A tryptophan in a surface loop is the landmark of this site on the bromodomain of BAZ1A (UniProt Q9NRL2), and the binder is an antibody Fv modelled against it. Every structure and every verdict on binding here comes from computation, not from experiment.

Target: GGVHELSAFEQLVVELVRHDDSWPFLKLVSKIQVPDYYDIIKKPIALNIIREKVNKCEYKLASEFIDDIELMFSNCFEYNPRNTSEAKAGTRLQAFFHIQAQKL

Starting design: VH: QVQLQESGPGLVKPSQTLSLTCTVSGYSISSGYYWHWIRQHPGKGLEWIGSIHHSGDTDYNPSLKSLVTISADTSKNQFSLKLSSVTAADTAVYYCARTDYYLGSHRFGMDVWGQGTTVTVSS VL: DIQMTQSPSSVSASVGDRVTITCKASQSISYYVAWYQQKPGKAPEPLIYDASSLESGVPSRFSGSGSGTDFTLTISSLQPEDFATYYCQQSYSTPYTFGQGTKLEIK

A model of the two together, with the target as the first chain:
Amino acid sequence: GGVHELSAFEQLVVELVRHDDSWPFLKLVSKIQVPDYYDIIKKPIALNIIREKVNKCEYKLASEFIDDIELMFSNCFEYNPRNTSEAKAGTRLQAFFHIQAQKL
Amino acid sequence: QVQLQESGPGLVKPSQTLSLTCTVSGYSISSGYYWHWIRQHPGKGLEWIGSIHHSGDTDYNPSLKSLVTISADTSKNQFSLKLSSVTAADTAVYYCARTDYYLGSHRFGMDVWGQGTTVTVSS
Amino acid sequence: DIQMTQSPSSVSASVGDRVTITCKASQSISYYVAWYQQKPGKAPEPLIYDASSLESGVPSRFSGSGSGTDFTLTISSLQPEDFATYYCQQSYSTPYTFGQGTKLEIK
């Protein structure tokens, strides 16, 4: 990725953060609030971390950026059953992401 | 100041469809996160009937799923409940309620409730 | 469905007392618990969201705690206006469910 591709990653992350279903994904899950989370989820990731990686130019390929975002959703669906508030938010945000990612 | 107000008939005959409307003032229905219907049976606790997400997605209590429809009319700033084939067991006080969203956080719980409307199902 | 079981079903207390009401979920629900106060003939009024966060305008004598399956609502110094029925509610998964209520009465 060149400067334009990194700008596109930043714009997409901003749109994800502004989406009202982003709340489960803004920051890493608190071990205090959810004690067993890190026993189940081994590769935790969140939008604030992805945004930092974009800012630090840590993504060399668009596929690496997409993989981190898809990991974020996969973690959500692995930890949370489909009828939970978090999984429902994840389903809607992932659908939005897939639409926005077509523009990369 | 957000206000929710239930309206509809207080008496419904068995086998008919119960129709209720929640009118929202001081807040756009499209800005909210979830819009709920809850009922409270005489001498009993609270039962969640279902909700509508601001995108139009609905979710219903499985005990009522085939009988309930929740819809929204953004032009009137209203959302509605239809419960078909009612029986005496559907006699209750019906409430509408909101779960709000705040950018950067979530607030699970129903932060604004209507006053409630009593519905009696009787022949 | 996730069952929310409240204890006690009723409590008699005096003004100034510390009152604790508990709510137990039939499975882990993280911190997705709300608490409501309901007075006769009135709609429930929100007190606590996300297990421990006070709703706007709620007096600081109310507090909530817990995560996982065990949650509490505490009133640190009971006031005359606090005599009501209290409900917990989980918002972790649908159908959303309420506890059966705890009636707080003046001794």

Numbering is sequential along each chain. Binder residues carry the prefix VH or VL, and unprefixed residues belong to the target. The tryptophan, Trp23, shares its loop with the acidic Asp20 and Asp21. A second loop, bearing Asn83 and Thr84, leads into a helix that presents Ser85, Glu86, Lys88 and Arg92. Each design modifies the best one so far, called the working design.

## Design 1: CDR-H1 and CDR-H2

In VH Y33N + H54T + D57Q, the outgoing tyrosine lies against Asp20 and Trp23 and hydrogen-bonds to Asp21 and Trp23. The histidine hydrogen-bonds to Asp20, and the aspartate grazes Arg92.

As a result of these swaps, much predicted affinity is lost, and the starting design stays. The model finds no reliable placement for the antibody. Losing the well-connected tyrosine is a plausible cause, though the three swaps cannot be separated.

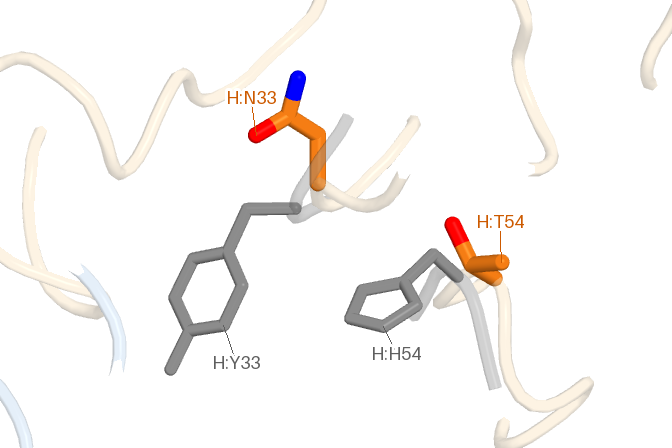
VH Y33N + H54T, with the old binder laid onto the new pose and no target residue near enough to draw; close-ups show old side chains gray, new ones orange and target residues blue. Dashes in these pictures mark polar contacts in a single prediction; the text goes by what most predictions agree on, which may be fewer bonds.

## Design 2: Five swaps across both chains

This design combines VH H54R + L103Y + F108Y with VL Y31S + S91F. In VH, the histidine hydrogen-bonds to Asp20, the leucine brushes Val17 and Arg18, and the phenylalanine rests on Trp23 and Ser85. In VL, the tyrosine meets Gln33, and the serine's backbone bonds to Ser85.

Judged against the working design, the set confers greatly improved predicted binding and is carried forward. VH Arg54 forms a salt bridge with Asp20, and VH Tyr103 settles against Val17 and Arg18. VH Tyr108 and VL Phe91 keep their predecessors' contacts, the Gln33 contact fades, and VL Thr94 loses a hydrogen bond to Lys88. Charge pairing and fuller packing may share the credit.

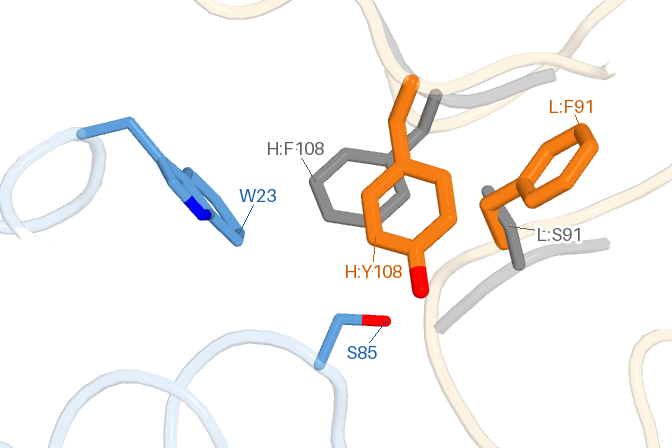
VH F108Y and VL S91F beside Trp23 and Ser85.

## Design 3: Two larger side chains

VH Y103W enlarges the ring lying on Val17 and Arg18, while VL S31Y replaces a serine that just reaches Gln33.

This variant's predicted binding is weaker than that of the working design, so it is set aside. VL Tyr31 regains its packing on Gln33, but VH Trp103 finds no lasting contact. The lost helix contact may outweigh the recovered one.

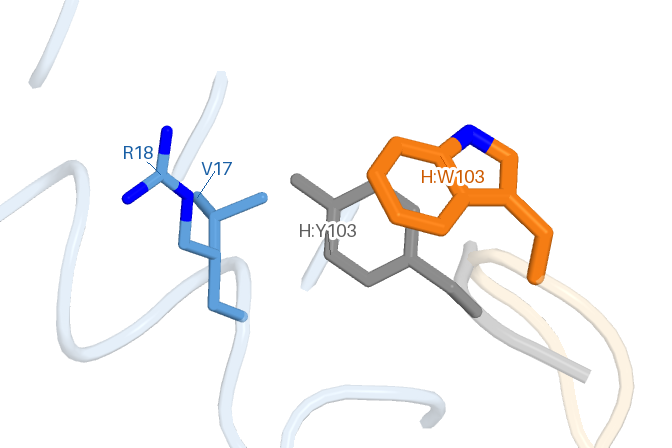
VH Y103W with Val17 and Arg18.

## Design 4: Neighbours in CDR-H3

VH Y103W + G104S changes the same tyrosine on Val17 and Arg18, along with a glycine that has no regular target partner.

The pair renders the binder slightly less potent in the prediction and is dropped. The tryptophan only skims Val17, Arg18 and Leu26, and the serine adds no contact. Looser packing or reduced loop flexibility could explain the small cost.

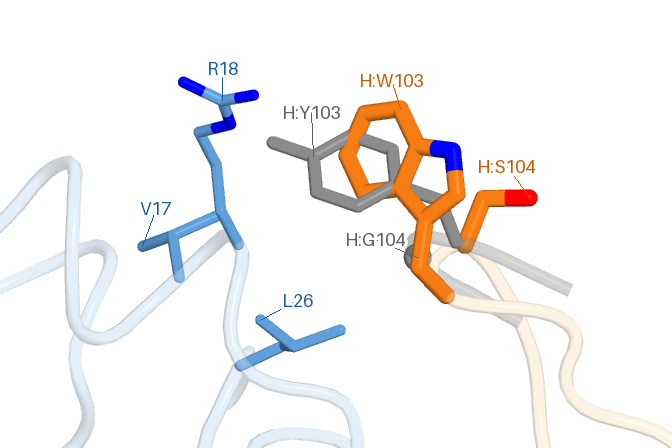
VH Y103W + G104S with Val17, Arg18 and Leu26.

## Design 5: CDR-H3 with CDR-L1

VH Y103W now accompanies VL S30R + S31T. The tyrosine covers Val17 and Arg18, both serines graze Gln33, and VL Ser30 also brushes Val34.

With these swaps, a great deal of computed affinity is lost, and none is kept. VL Arg30 meets Val34 and forms a salt bridge with Glu86, but VH Trp103 has no stable partner. The whole pose shifts, breaking the hydrogen bond from VH His53 to Arg92 and lifting VH Tyr108 off Ser85. One new charge pair apparently cannot offset that disruption.

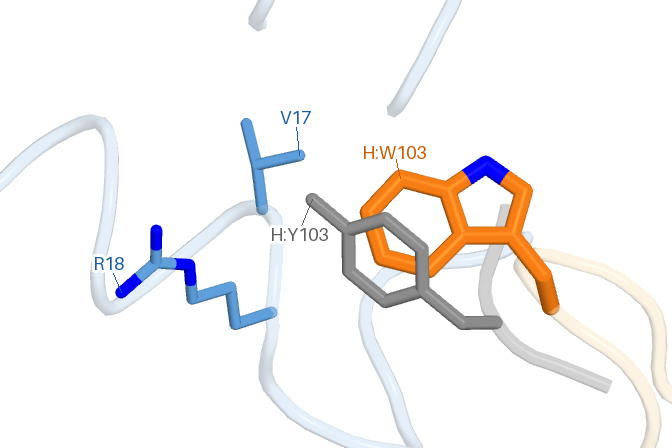
VH Y103W shown with Val17 and Arg18.

## Design 6: Moving a charge in CDR-H3

VH Y101R + Y103W + R107S replaces one tyrosine on Asp20 and Trp23, another on Val17 and Arg18, and an arginine without lasting target contact.

Judged against the working design, the trio confers sharply diminished predicted binding and is discarded. VH Arg101 pairs with Asp20 but does not cover Trp23, the other new residues engage nothing steadily, and VH Tyr108 leaves Ser85. The salt bridge seems a poor trade for so much aromatic packing.

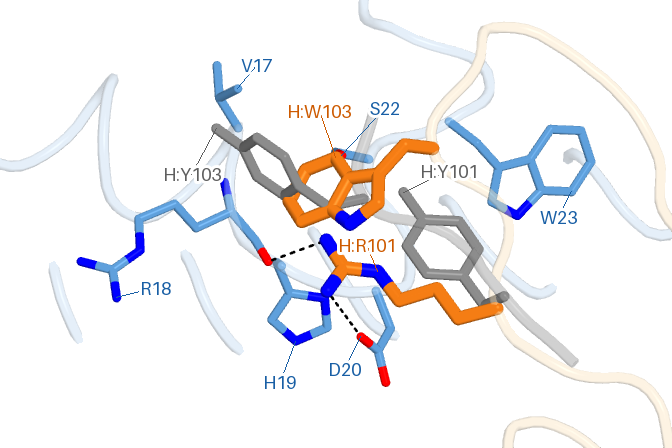
VH Y101R + Y103W with Val17, Arg18, Asp20 and Trp23.

## Design 7: Around Trp23 and Ser85

VH H106M + Y108F changes two residues on Trp23, the tyrosine also touching Ser85. VL F91W changes a residue whose backbone bonds to Ser85.

This variant's modelled binding is slightly stronger, and it becomes the working design. Both new VH residues stay on Trp23, and VL Trp91 keeps the backbone bond. Arg92 gains a salt bridge from VH Asp57 but loses its hydrogen bond from VH Tyr34, and packing on Val17 and Ser85 lapses. These mixed changes offer no clear explanation for the gain.

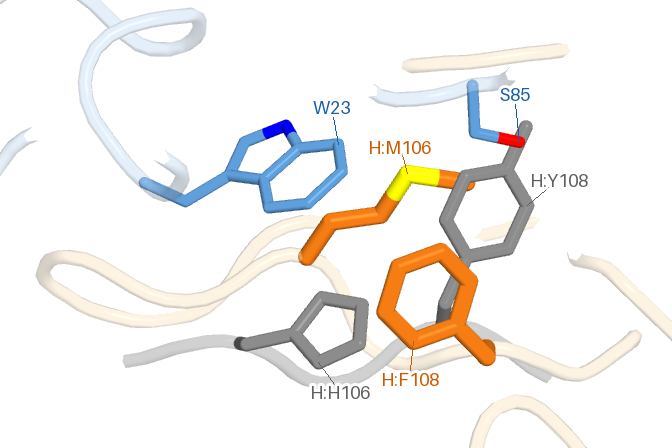
VH H106M + Y108F beside Trp23 and Ser85.

## Design 8: Two serines in CDR-L1

In VL S30R + S31T, the first serine now has no consistent contact, and the second grazes Gln33.

The swaps render the binder neither more nor less potent in the model, so the working design stands. VL Arg30 reaches Val34 and pairs with Glu86, while Arg92 trades its bridge to VH Asp57 for a hydrogen bond to VH Tyr34. Gains and losses may cancel.

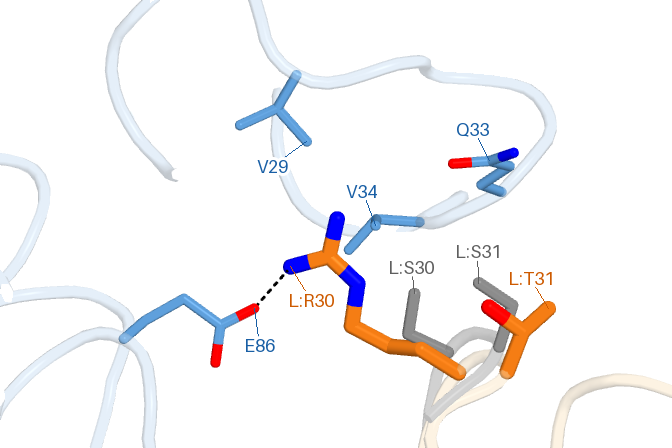
VL S30R + S31T with Val29, Gln33, Val34 and Glu86.

## Design 9: Two charges and an indole

VH Y102E + Y103W and VL S30R replace three residues that do not steadily touch the target in the working design.

As a result, predicted affinity is neither gained nor lost, and the set is not adopted. VH Trp103 lies on Val17 and Arg18 and hydrogen-bonds to the Val17 backbone, while VL Arg30 engages Val34 and Glu86. The bridge from VH Asp57 to Arg92 disappears. Added contacts alone evidently do not guarantee improvement.

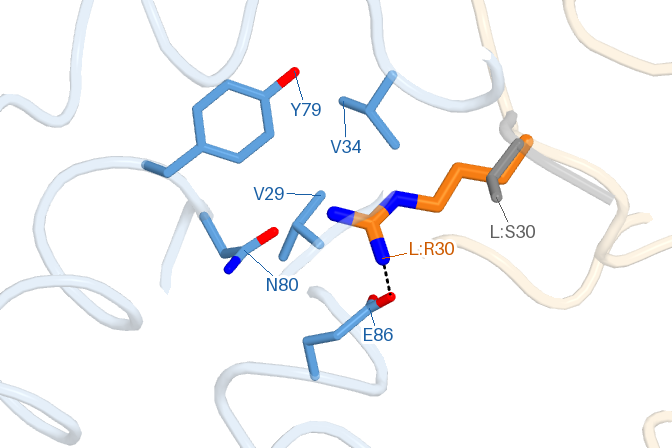
VL S30R with Val34, Tyr79, Asn80 and Glu86.

## Design 10: The rings of CDR-H3

In VH Y101F + Y102E + Y103W + M106F, the first tyrosine rests on Asp20 and bonds to its backbone. The other two lack steady partners, and the methionine lies on Trp23.

Relative to the working design, the set confers essentially no change in predicted binding and is left behind. Both phenylalanines touch Trp23, and the tryptophan reaches Val17 and Leu26. Hydrogen bonds from VH Tyr33 to Trp23 and VH His53 to Arg92 vanish, perhaps offsetting the extra packing.

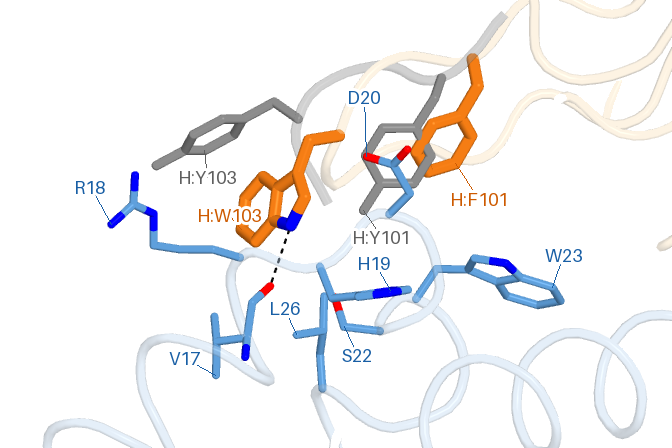
VH Y101F + Y103W with Val17, Asp20, Trp23 and Leu26.

## Design 11: One swap in each chain

VH Y103W and VL S30R replace a tyrosine and a serine, neither in regular contact with the target.

This variant's predicted binding is stronger than that of the working design, which it replaces. VH Trp103 rests on Val17, and VL Arg30 lies along Val34 and pairs with Glu86. Arg92 again switches from VH Asp57 to VH Tyr34. Design 9 differs only by VH Y102E, which suggests that the glutamate carries a cost there. Both swaps also occur in Design 5, so their value seems to depend on the surrounding sequence.

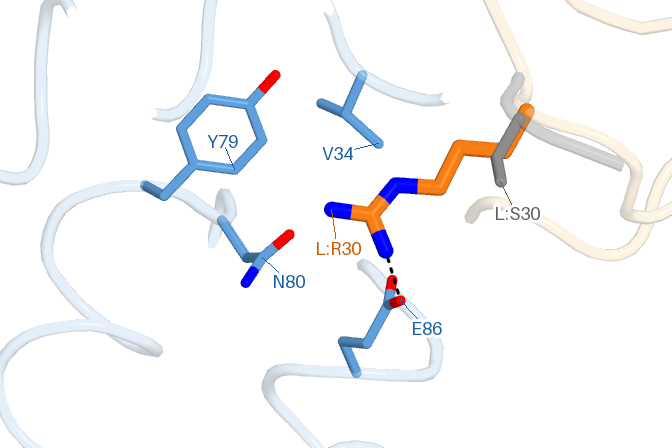
VL S30R beside Val34, Tyr79, Asn80 and Glu86.

## Design 12: Around Lys88

VH D59W + F108T removes an aspartate paired with Lys88 and a ring on Trp23. VL T94Y replaces a threonine that touches Lys88 and bonds through its backbone to Asn83.

As a result, predicted affinity falls steeply, and the swaps are rejected. No dependable pose emerges from which to read contacts. Two bulky rings may crowd Lys88 just as its charge partner is removed, and threonine would offer Trp23 less surface.

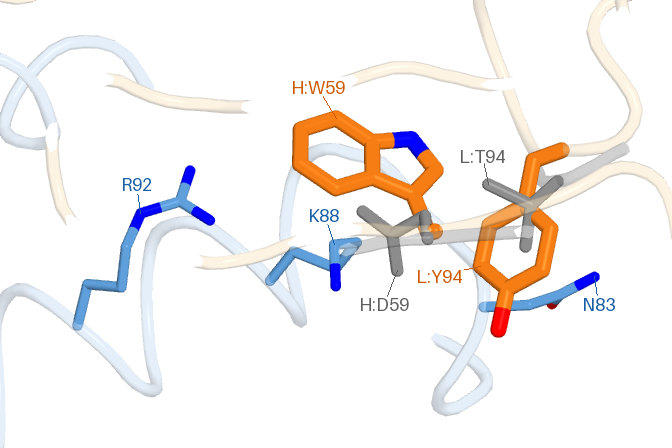
VH D59W and VL T94Y with Asn83, Lys88 and Arg92.

## Design 13: CDR-H3 and two VL serines

VH Y101F + Y102E + M106F is joined by VL S31T + S93A. VH Tyr101 contacts Asp20 and bonds to its backbone, VH Met106 touches Trp23, and VL Ser93 sits against Asn83 and Thr84. The other two have no lasting contacts.

The combination renders the binder slightly more potent in the prediction and is carried forward. VH Phe106 spans Trp23 and Ser85, while VH Phe101 and VL Ala93 preserve their packing without hydroxyls. VH Trp103 gains Leu26, and VH Tyr33 leaves Asp20. Broader nonpolar contact may help, but no swap is isolated.

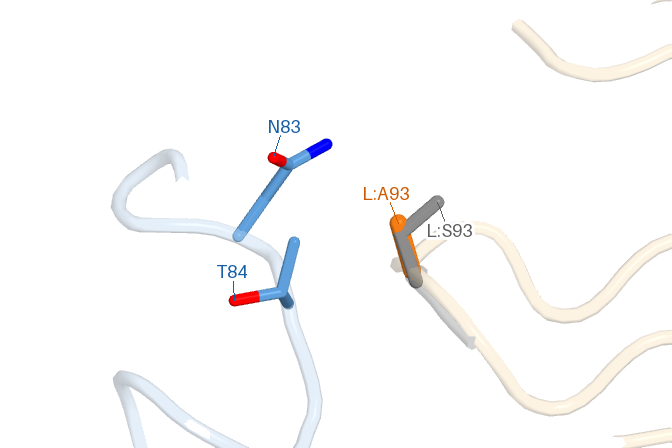
VL S93A beside Asn83 and Thr84.

## Design 14: At and beyond the interface

VH F101Y + M110F and VL E55Q change the phenylalanine on Asp20 and two residues that do not steadily meet the target.

Judged against the working design, they confer diminished computed binding and are not kept. VH Tyr101 stays on Asp20 and some packing is gained elsewhere, but VH Trp103 loses Val17 and Arg18. The other new residues remain off the target, so an indirect effect, perhaps VH Phe110 reshaping the base of CDR-H3, is plausible.

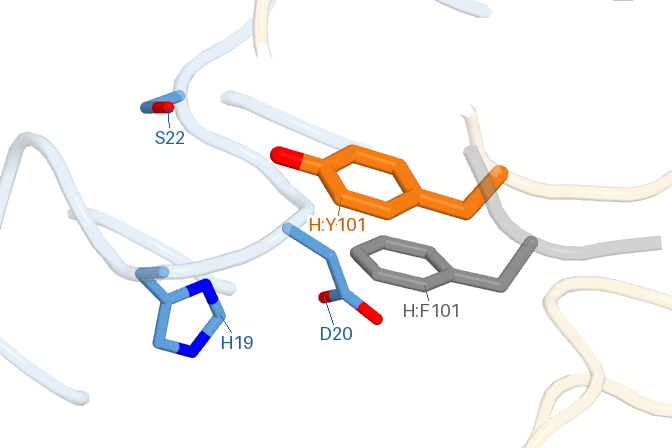
VH F101Y with His19, Asp20 and Ser22.

## Design 15: The ring facing Arg92

VH H53F alone replaces a histidine that both lies against Arg92 and hydrogen-bonds to it.

This variant's predicted binding is weaker, so the histidine stays. Phenylalanine preserves the packing but has no nitrogen to accept a hydrogen bond. The bonds from VH Tyr34 to Arg92 and VH Tyr33 to Trp23 also disappear, suggesting that the histidine supports a wider polar network.

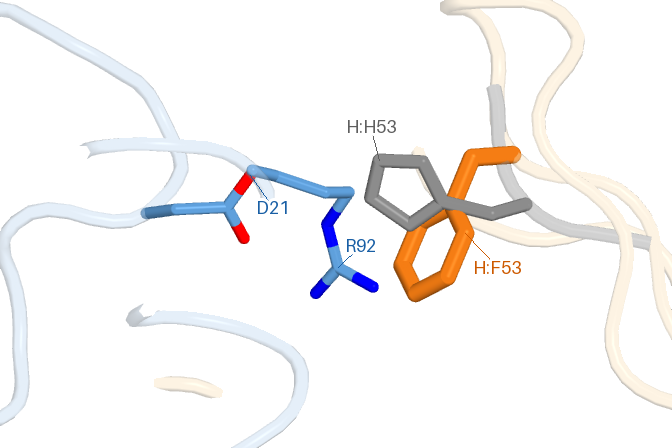
VH H53F with Asp21 and Arg92.

## Design 16: A single hydroxyl

VH F101Y adds a hydroxyl to the ring resting on Asp20.

The swap leaves the binder about equally potent in the model, and phenylalanine is retained. Tyrosine keeps the packing and bonds to the Asp20 backbone. That bond probably does little more than replace bonds to water.

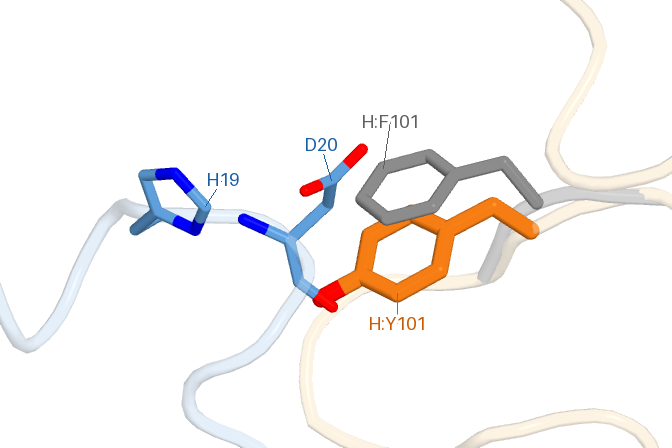
VH F101Y beside His19 and Asp20.

## Design 17: A hydroxyl and two amides

VH F101Y, at the Asp20 contact, is combined with VL T31N + E55Q, at positions without regular target partners.

With these swaps, predicted affinity is neither gained nor lost, and the working design holds. VH Tyr101 bonds to the His19 backbone and VL Arg30 to Asn80, while VH Trp103 and VH Phe106 shed some contacts. Design 14 shares two of these swaps, which points toward VH M110F as its liability without proving it.

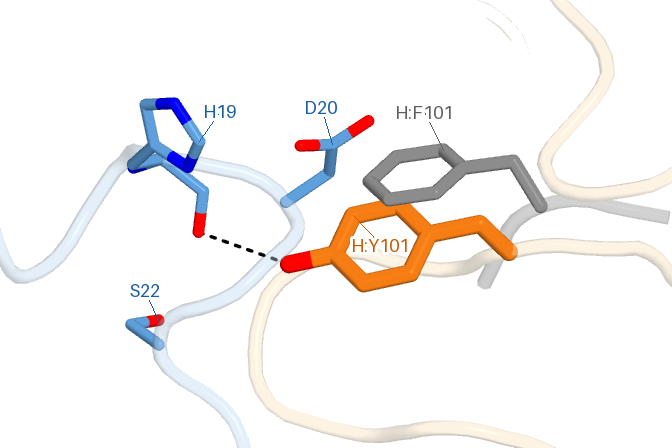
VH F101Y shown with His19, Asp20 and Ser22.

## Design 18: Both CDR3 loops

VH F101Y + F106H changes one ring on Asp20 and another on Trp23 and Ser85. VL A93G removes the methyl group next to Asn83 and Thr84.

Against the working design, the set confers diminished predicted binding and is dropped. VH His106 keeps Trp23 but not Ser85, VL Gly93 makes only glancing contact, and VL Thr94 leaves Lys88. Because VH F101Y alone is neutral, the likelier causes are the smaller, polar histidine, the flexible glycine, or both.

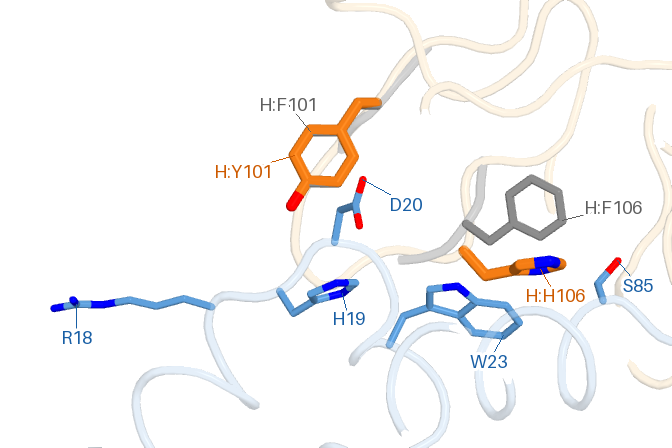
VH F101Y + F106H with His19, Asp20, Trp23 and Ser85.

## What the target asks of a binder

The best design overall is Design 13: VH: QVQLQESGPGLVKPSQTLSLTCTVSGYSISSGYYWHWIRQHPGKGLEWIGSIHRSGDTDYNPSLKSLVTISADTSKNQFSLKLSSVTAADTAVYYCARTDFEWGSFRFGMDVWGQGTTVTVSS VL: DIQMTQSPSSVSASVGDRVTITCKASQSIRTYVAWYQQKPGKAPEPLIYDASSLESGVPSRFSGSGSGTDFTLTISSLQPEDFATYYCQQWYATPYTFGQGTKLEIK

It differs from the start by VH H54R + Y101F + Y102E + L103W + H106F and VL S30R + Y31T + S91W + S93A. Its interface is confidently modelled, and its predicted binding is far stronger than that of the starting design.

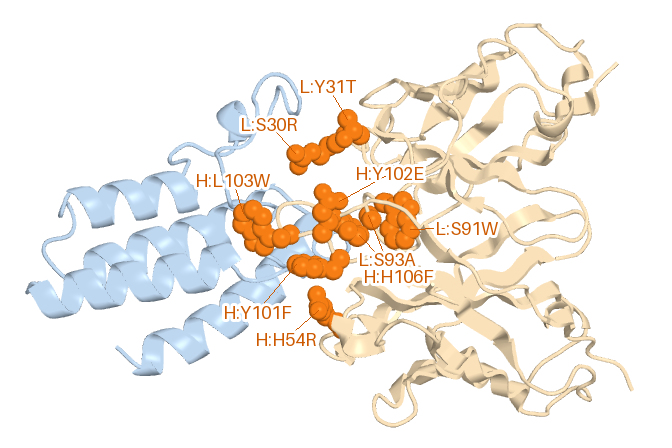
The whole final complex, with the target pale blue, the binder pale orange and side chains that differ from the start as orange spheres.

The predictions favor aromatic cover for Trp23, supplied by VH Phe106 and VH Phe108, with VH Tyr33 hydrogen-bonding to Trp23 and Asp21. Around this core they favor complementary charges: VH Arg54 for Asp20, VH Asp59 for Lys88 and VL Arg30 for Glu86. Arg92 is best served by rings that can hydrogen-bond, VH His53 and VH Tyr34. Either phenylalanine or tyrosine suits VH position 101, while a large ring at VH position 103 appears useful only when the loop lets it reach Val17.

CDR-L3 holds Asn83 through Ser85 largely by its backbone, aided by a hydrogen bond from VL Tyr96, and alanine suffices at VL position 93. The clearest thing to avoid, tested alone, is phenylalanine in place of VH His53. On the evidence of combined swaps, the predictions also disfavor stripping rings from around Trp23, putting bulky residues beside Lys88, and gaining a salt bridge at the expense of established packing.